The target was a helix-turn-helix domain-containing protein from Flavobacteriales.

Target sequence (residues cited without a prefix): MMIEFISITERIQYIIDNQYNENQKKFAESIGFSPQVVSNIVSGRKSKPSFDVLNAIISTNDDINARWLLTGKGEILKQEQPKQEVANIDYKEKYYKALEKNTELHERIDALQQKLLDSASNMEDNMNRSVG

Starting antibody Fv (heavy chain H: and light chain L:, each numbered sequentially): VH: EVQLVQSGAEVKKPGASVKVSCKASGYKLKDHPIHWVRQAPGQGLEWIGGIKPRFGEAFYRRKFQGRVTMTADTSTSTVYMELSSLRSEDTAVYYCARVAPVGNVLDYWGQGTLVTVSS VL: DVQVTQSPSSLSASVGDRVTITCRSSESIDPDDPYSFLSWYLHKPGKAPQLLIYEISNRASGVPDRFSGSGSGTDFTLTISSLQPEDFATYYCQQTTPNSLTFGQGTKVEIK

Folding the sequences together gives this model.
């Protein structure tokens, strides 16, 4: 399983903690989604947020920099955001491209890790049989 | 103010284990990953791995897989790194560092813990 | 895994000189990719490393204006516009990918 250092789910948790005083239910209600939808995203389950959820977060929390939420880059809060509409569309496409690349890398890493684990297990078995 | 305070220097023999602590203050430990980086004498910085304290998810560089364990105790605001089967080349200063919410960079570092492995 | 290579490994310069350190990544870095980040650190003997530059070109809080970062693709540069006595240190570029954090070999800057 690929472990991301800071993912979009952790950035959403950061918003909950800093803008909603750690209140998941209040956050979910503010963006128009059930607490279960939010819990599935920010729990250990790591469900990927839908575009509708992301749009609702950005729309409700208009002081949050959409580029930061979607990519982790730039400042957390808006200070000089002259043309938001075009930027949001561009980052949406980049987000989904990054998810596709990440999924491909995870599959390749998992396959290599399984081969290494199988090889290590076979070596341990051979060593145990030959050593008395 | 954000601070990471590490446990003191350790002297170990080859084959032993060492457990270094890193206590965070000035922020909630669960909100930021903690990474471990070391520097052996005359060498550059080397990433070992990290932990996301909220759910205890640890991830390790392949070189250290099987010898390193990272854990977190959010109730005491402390993370731990344990390195086993020590060798002389594990002699280094070990740093813990916090991951910033922007740029995935290491924004605050502990003071470092010297681990010396000698016979 | 992604590798980053710095050059030079060391240099000597006088106070006031312009110093340039380069970092080359084995894979191209898209500045808008949420899974790939490039940064620079300073490390002085006996001290913890210090973040200088994040996201290729942004100075961290408290970092003097003489430090700047630039680059794209696989080639990145840290520039010190007017070297000061306190800039004696080893400088590291660092790339973050989804499952690794890689430091360059370091560049030791010595002040004559």
């Amino acid at each position: 399983m690929m472990i991301e250092f800071i993912s979009i789910t952790e950035r959403i948790q950061y918003i909950i903690d800093n803008q909603y005083n750690e209140n998941q239910k209040k956050f979910a209600e503010s963006i128009g989604f059930s607490p279960q939808v939010v819990s599935n995203i920010v729990s250990g389950r790591k469900s990927k947020p839908s575009f509708d959820v992301l749009n609702a977060i950005i729309s409700t929390n208009d002081d949050i920099n959409a580029r930061w939420l979607l990519t982790g880059k730039g400042e957390i809060l808006k200070q000089e955001q002259p043309k938001q509409e075009v930027a949001n569309i561009d980052y949406k496409e980049k987000y989904y491209k990054a998810l596709e690349k990440n999924t491909e890398l995870h599959e390749r890493i998992d396959a290599l890790q399984q081969k290494l684990l199988d090889s290590a297990s076979n070596m341990e078995d051979n060593m145990n049989r030959s050593v008395g | 103010e954000v601070q990471l305070v590490q446990s003191g220097a350790e002297v170990k023999k080859p084959g032993a284990s060492v457990k270094v602590s890193c206590k965070a203050s000035g922020y909630k430990l669960k909100d930021h990953p903690i990474h471990w980086v070391r520097q052996a004498p005359g060498q550059g910085l080397e990433w070992i791995g990290g932990i996301k304290p909220r759910f205890g998810e640890a991830f390790y560089r392949r070189k250290f897989q099987g010898r390193v364990t990272m854990t977190a105790d959010t109730s005491t605001s402390t993370v731990y790194m344990e390195l086993s089967s020590l060798r002389s080349e594990d002699t280094a200063v070990y740093y813990c560092a916090r991951v910033a919410p922007v740029g995935n960079v290491l924004d605050y570092w502990g003071q470092g813990t010297l681990v010396t492995v000698s016979s | 895994d992604v590798q980053v290579t710095q050059s030079p490994s060391s240099l000597s310069a006088s106070v006031g000189d312009r110093v340039t350190i380069t970092c080359r990544s084995s894979e191209s870095i898209d500045p808008d990719d949420p899974y790939s980040f490039l940064s620079w650190y300073l490390h002085k003997p006996g001290k913890a490393p210090q973040l200088l530059i994040y996201e290729i070109s942004n100075r961290a809080s408290g970092v003097p204006d003489r430090f700047s970062g630039s680059g794209s693709g696989t080639d990145f540069t840290l520039t010190i516009s007017s070297l000061q006595p306190e800039d004696f240190a080893t400088y590291y570029c660092q790339q973050t990918t989804p499952n690794s954090l890689t430091f360059g070999q370091g560049t030791k800057v010595e002040i004559k």

All structures, and all effects on binding, were computed rather than measured.

The first step was L:S100G, and this variant was predicted to recognize the target better. In CDR-L3, L:Ser100 had only grazed Phe5, whereas glycine grazed both Ile3 and Phe5. Removing the side chain may have helped the loop settle against the target's N-terminal segment. The variant became the template, the design on which further changes were made.

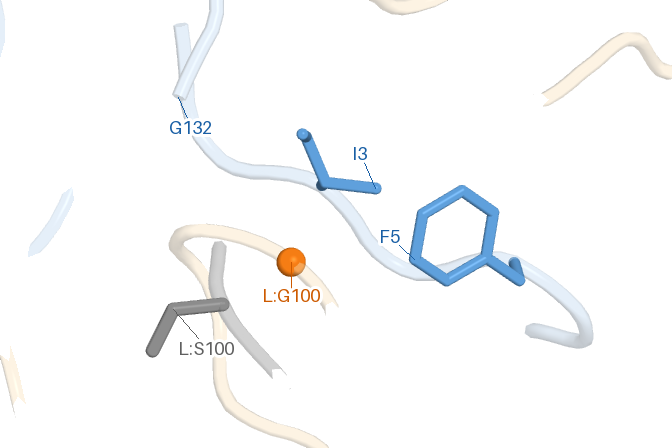
L:S100G near Ile3 and Phe5, with the old side chain in gray, the new one in orange and target residues in blue. The close-ups each come from a single predicted structure, whose polar contacts are dashed; only those that persist from model to model count as bonds in the text.

H:R54S + H:F59G + L:Y35F was evaluated for its effect on binding, and the prediction was unfavorable. In CDR-H2, H:Arg54 had formed a salt bridge with Asp17, and H:Phe59 had packed against Ile3 and Phe5. In CDR-L1, L:Tyr35 had hydrogen-bonded to Asn102 and the Ala98 backbone. A charge, a ring and a hydroxyl were removed together, and the variant could not be placed reliably on the target, so their effects were inseparable.

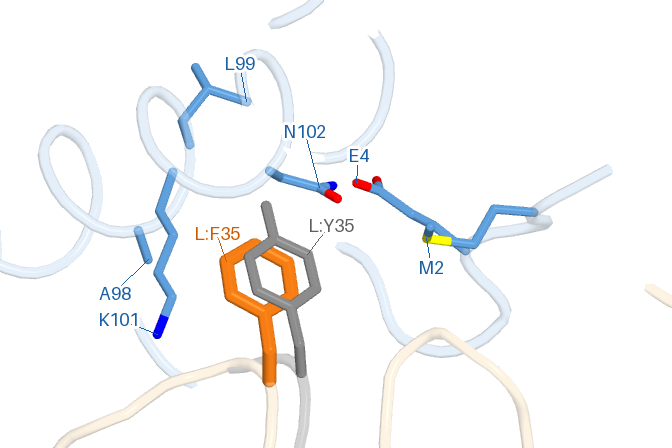
L:Y35F with Glu4, Ala98, Lys101 and Asn102.

Modeling suggested that, upon L:Y35G + L:P98E + L:N99D, the binder lost affinity. Besides deleting the tyrosine side chain, this step replaced L:Pro98, which had rested against Met2 and Leu105, and L:Asn99, which had brushed Ile3. Acidic residues might suit that nonpolar surface poorly, but no dependable pose emerged to confirm it.

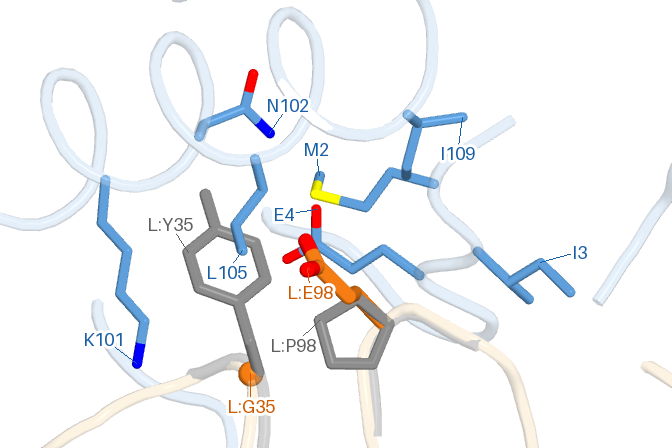
L:Y35G + L:P98E, superimposed on the template's pose, near Met2, Ile3, Asn102 and Leu105.

With L:Y35G alone, engagement with the target likely faded. The tyrosine had lain against Glu4, Lys101 and Asn102, spanning the N-terminal segment and a helix. Glycine could supply neither that packing nor the side-chain hydrogen bonds, a plausible explanation, although the variant's pose was uncertain.

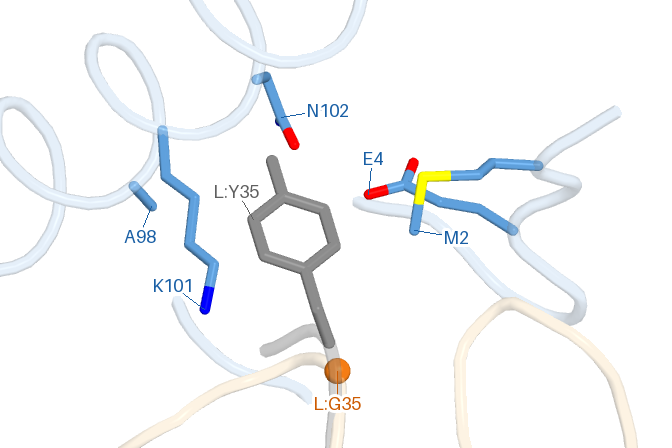
L:Y35G with Glu4, Ala98, Lys101 and Asn102.

In the L:F37V variant, predicted recognition of the target was poorer. L:Phe37 in CDR-L1 had packed against Lys73, which the shorter valine scarcely reached. L:Ser36 also lost its backbone hydrogen bond to Lys73, and L:Pro34 its contact with Thr71. Despite new heavy-chain contacts elsewhere, the ring appeared to matter both for covering the lysine's hydrocarbon stem and for positioning the loop.

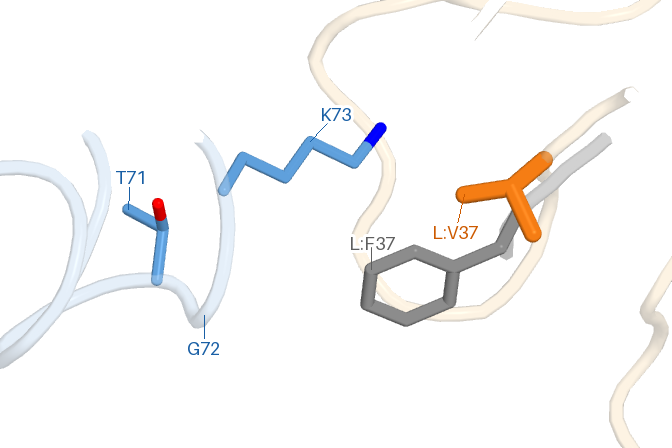
L:F37V beside Thr71, Gly72 and Lys73.

For H:R54S + H:F59Y + H:N104H, the computed effect on binding was neutral. H:Tyr59 preserved the aromatic packing against Ile3 and Phe5. H:Ser54 gave up the salt bridge to Asp17, but H:Lys30 formed one instead, perhaps compensating. In CDR-H3, H:His104 traded a hydrogen bond to the Ile6 backbone for packing on that residue, while H:Gly103 lost its backbone bond with Gly72. The template stayed unchanged.

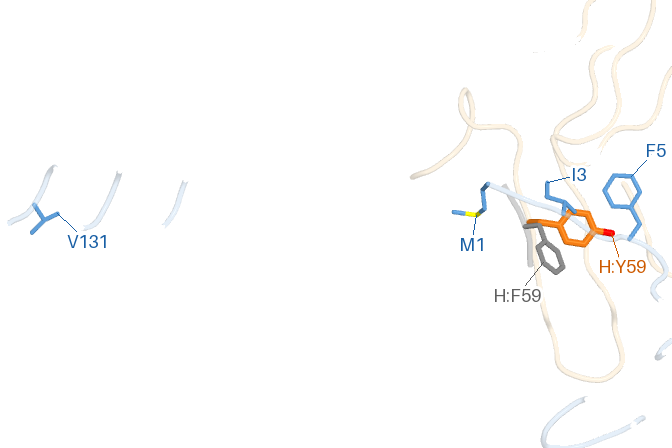
H:F59Y beside Ile3 and Phe5.

Modeling suggested that, upon H:V102I + L:Y35E + L:F37Y, the binder lost much of its affinity. H:Val102 had contacted Ile76, and L:Phe37 had contacted Lys73. Both replacements were conservative, whereas L:Glu35 put a negative charge where a ring had lain against Glu4. Repulsion was therefore a possible cause, but the changes were not separated and no trustworthy pose was found.

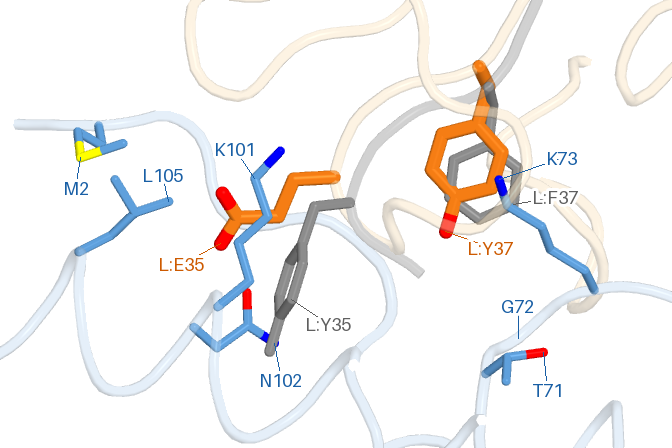
L:Y35E + L:F37Y near Lys73, Lys101 and Asn102.

The L:S36N + L:N99D variant's engagement with the target likely intensified. L:Asn36 kept the backbone hydrogen bond to Lys73, and L:Asp99 brushed Ile3 just as asparagine had, so the contacts did not explain the gain. Both changes entered the template.

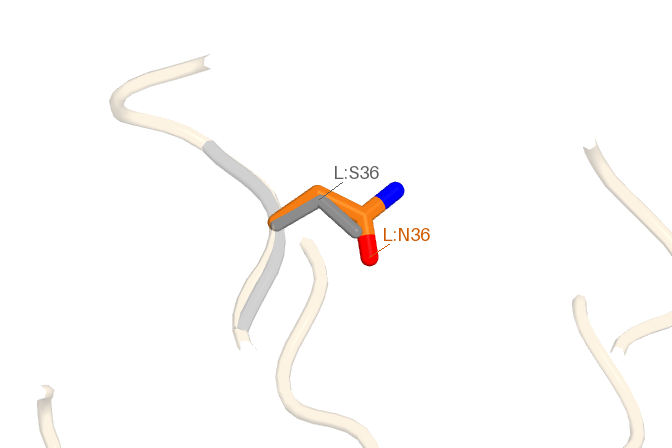
L:S36N, with no target residue near enough to be drawn.

In the H:K28D + L:D99Y + L:G100L variant, recognition was predicted to be far poorer. H:Lys28 in CDR-H1 had paired with Glu22, which aspartate would be expected to repel. The two bulky CDR-L3 replacements may also have crowded Ile3, previously touched only lightly. Without a reliable pose, both explanations remained tentative.

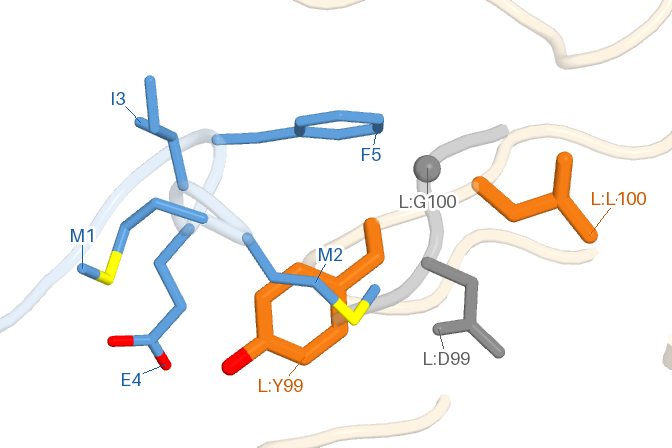
L:D99Y + L:G100L alongside the target segment from Met1 to Phe5.

H:H32L + L:N58T + L:L101M was evaluated for its effect on binding, and the prediction was favorable. None of the original residues had made steady contact with the target. Now H:Leu32 packed against Tyr14 and the flexible L:Met101 reached Phe5, while L:Thr58 remained out of contact. The added nonpolar packing against aromatic rings plausibly outweighed losses such as the H:Asn104 hydrogen bond to Ile6. All three changes were carried forward.

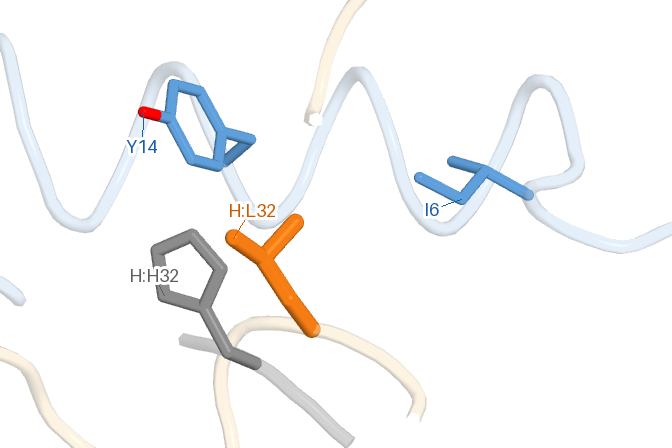
H:H32L near Ile6 and Tyr14.

Modeling suggested that, upon H:K52S, the binder lost affinity. H:Lys52 in CDR-H2 had formed a salt bridge with Glu10, hydrogen-bonded to the Glu4 backbone and packed against Phe5. Serine offered only a hydrogen bond to Glu10. Lysine's length and charge were apparently worth its unfavorable proximity to the target's Lys46.

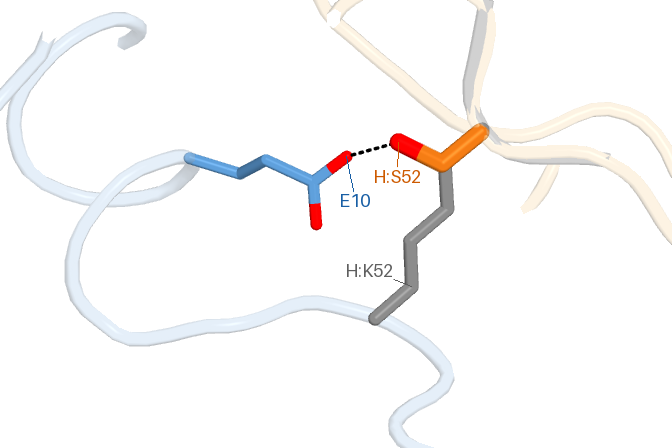
H:K52S beside Glu10, with the template superimposed on the new pose.

The H:K52S + L:Y35G variant's engagement likely faded sharply. H:Ser52 again bonded only to Glu10, and L:Gly35 made no steady contact where tyrosine had engaged Met2, Glu4, Ala98 and Asn102. The binder shifted, and H:Arg54 lost its salt bridge with Asp17. The decline exceeded that for H:K52S alone, suggesting that each chain had lost an anchor.

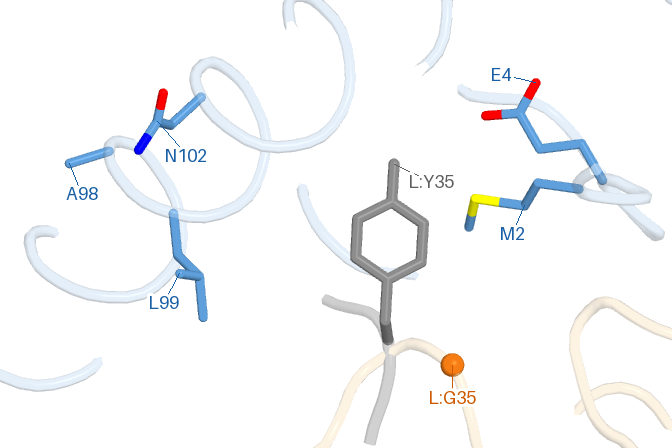
L:Y35G with Met2, Glu4, Ala98 and Asn102.

In the H:P101T + L:S28T + L:Y35R variant, predicted recognition was much poorer. H:Thr101 retained proline's contacts with Tyr14, Trp68 and Ile76, and L:Thr28, like the serine before it, had no steady partner. L:Arg35, however, packed only against Met2, without the hydrogen bonds to Glu4 and Asn102. It was the likeliest cause, although H:Leu32 also parted from Tyr14 and H:Trp47 from Phe5.

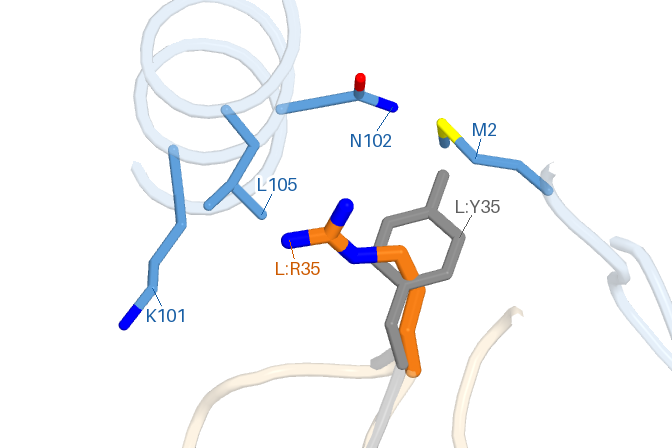
L:Y35R near Met2, Lys101 and Asn102, with the template superimposed on the new pose.

For H:K52E + L:Y35E + L:P98E, the computed effect on binding was strongly unfavorable. Glutamates replaced the lysine paired with Glu10, the tyrosine bonded to Glu4, and the proline whose backbone bonded to Ile3. Repulsion from the two target glutamates was a reasonable inference, though the complex could not be modeled with confidence.

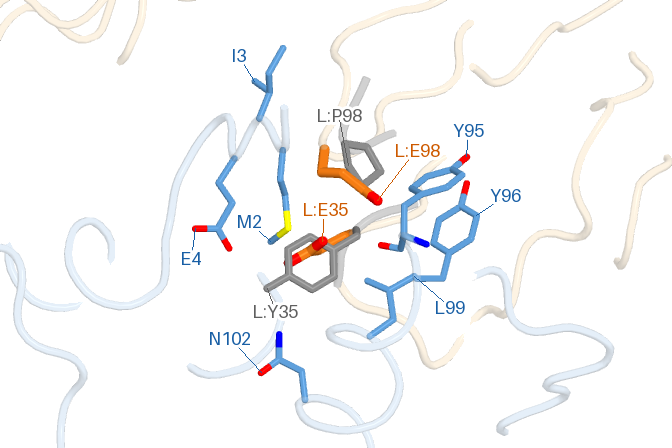
L:Y35E + L:P98E, superimposed on the template's pose, near Met2, Ile3, Glu4 and Asn102.

Modeling suggested that, upon H:D31L + H:V99F + H:A100H, the binder gained affinity. H:Asp31 had sat near the like-charged Asp17, and leucine packed against that residue instead. In CDR-H3, H:Phe99 presented a larger nonpolar surface than valine to Phe5 and Ile6, while H:His100 grazed Tyr14 and Ile76 where alanine had grazed Ile6. Neighboring H:Pro101 gained packing against Ile6 and Trp68, although H:Pro33 lost its contact with Ile6. Relief of repulsion and fuller packing may both have contributed, and the changes were kept together.

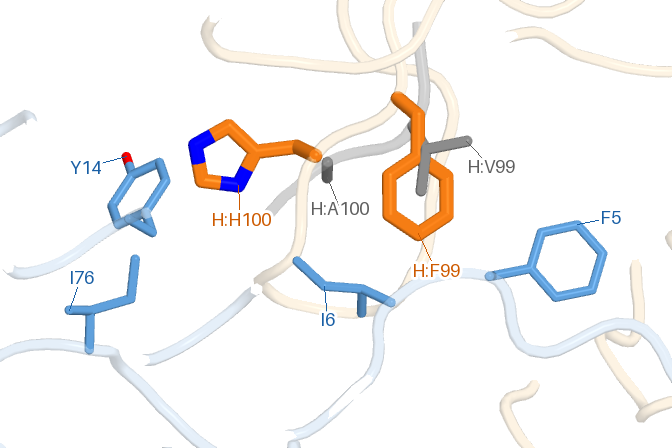
H:V99F + H:A100H among Phe5, Ile6, Tyr14 and Ile76.

This last template was the best design overall, combining H:D31L + H:H32L + H:V99F + H:A100H with L:S36N + L:N58T + L:N99D + L:S100G + L:L101M. It was predicted to bind far better than the starting antibody, with moderate confidence in the modeled interface.

Final sequence: VH: EVQLVQSGAEVKKPGASVKVSCKASGYKLKLLPIHWVRQAPGQGLEWIGGIKPRFGEAFYRRKFQGRVTMTADTSTSTVYMELSSLRSEDTAVYYCARFHPVGNVLDYWGQGTLVTVSS VL: DVQVTQSPSSLSASVGDRVTITCRSSESIDPDDPYNFLSWYLHKPGKAPQLLIYEISTRASGVPDRFSGSGSGTDFTLTISSLQPEDFATYYCQQTTPDGMTFGQGTKVEIK

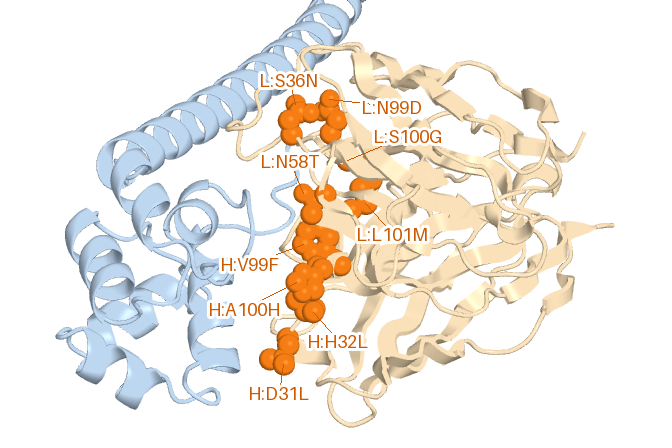
The final complex, with the target in pale blue, the binder in pale orange and side chains that differ from the start as orange spheres.

For this target, the predictions favored tyrosine at L:35 to pack against the helix and bond to Asn102, lysine at H:52 to pair with Glu10, and phenylalanine at L:37 against Lys73. Single changes supported each of these. Combined changes pointed less directly to nonpolar packing around Phe5, Ile6 and Tyr14, supplied by H:Leu32, H:Phe99 and L:Met101, and to an uncharged residue at H:31 beside Asp17. Either phenylalanine or tyrosine served at H:59, and glycine was preferred at L:100. The predictions argued against shortening H:Lys52 or L:Phe37, replacing L:Tyr35, and combinations that added bulk at L:99 and L:100 or placed acidic side chains opposite Glu4, Glu10 or Glu22.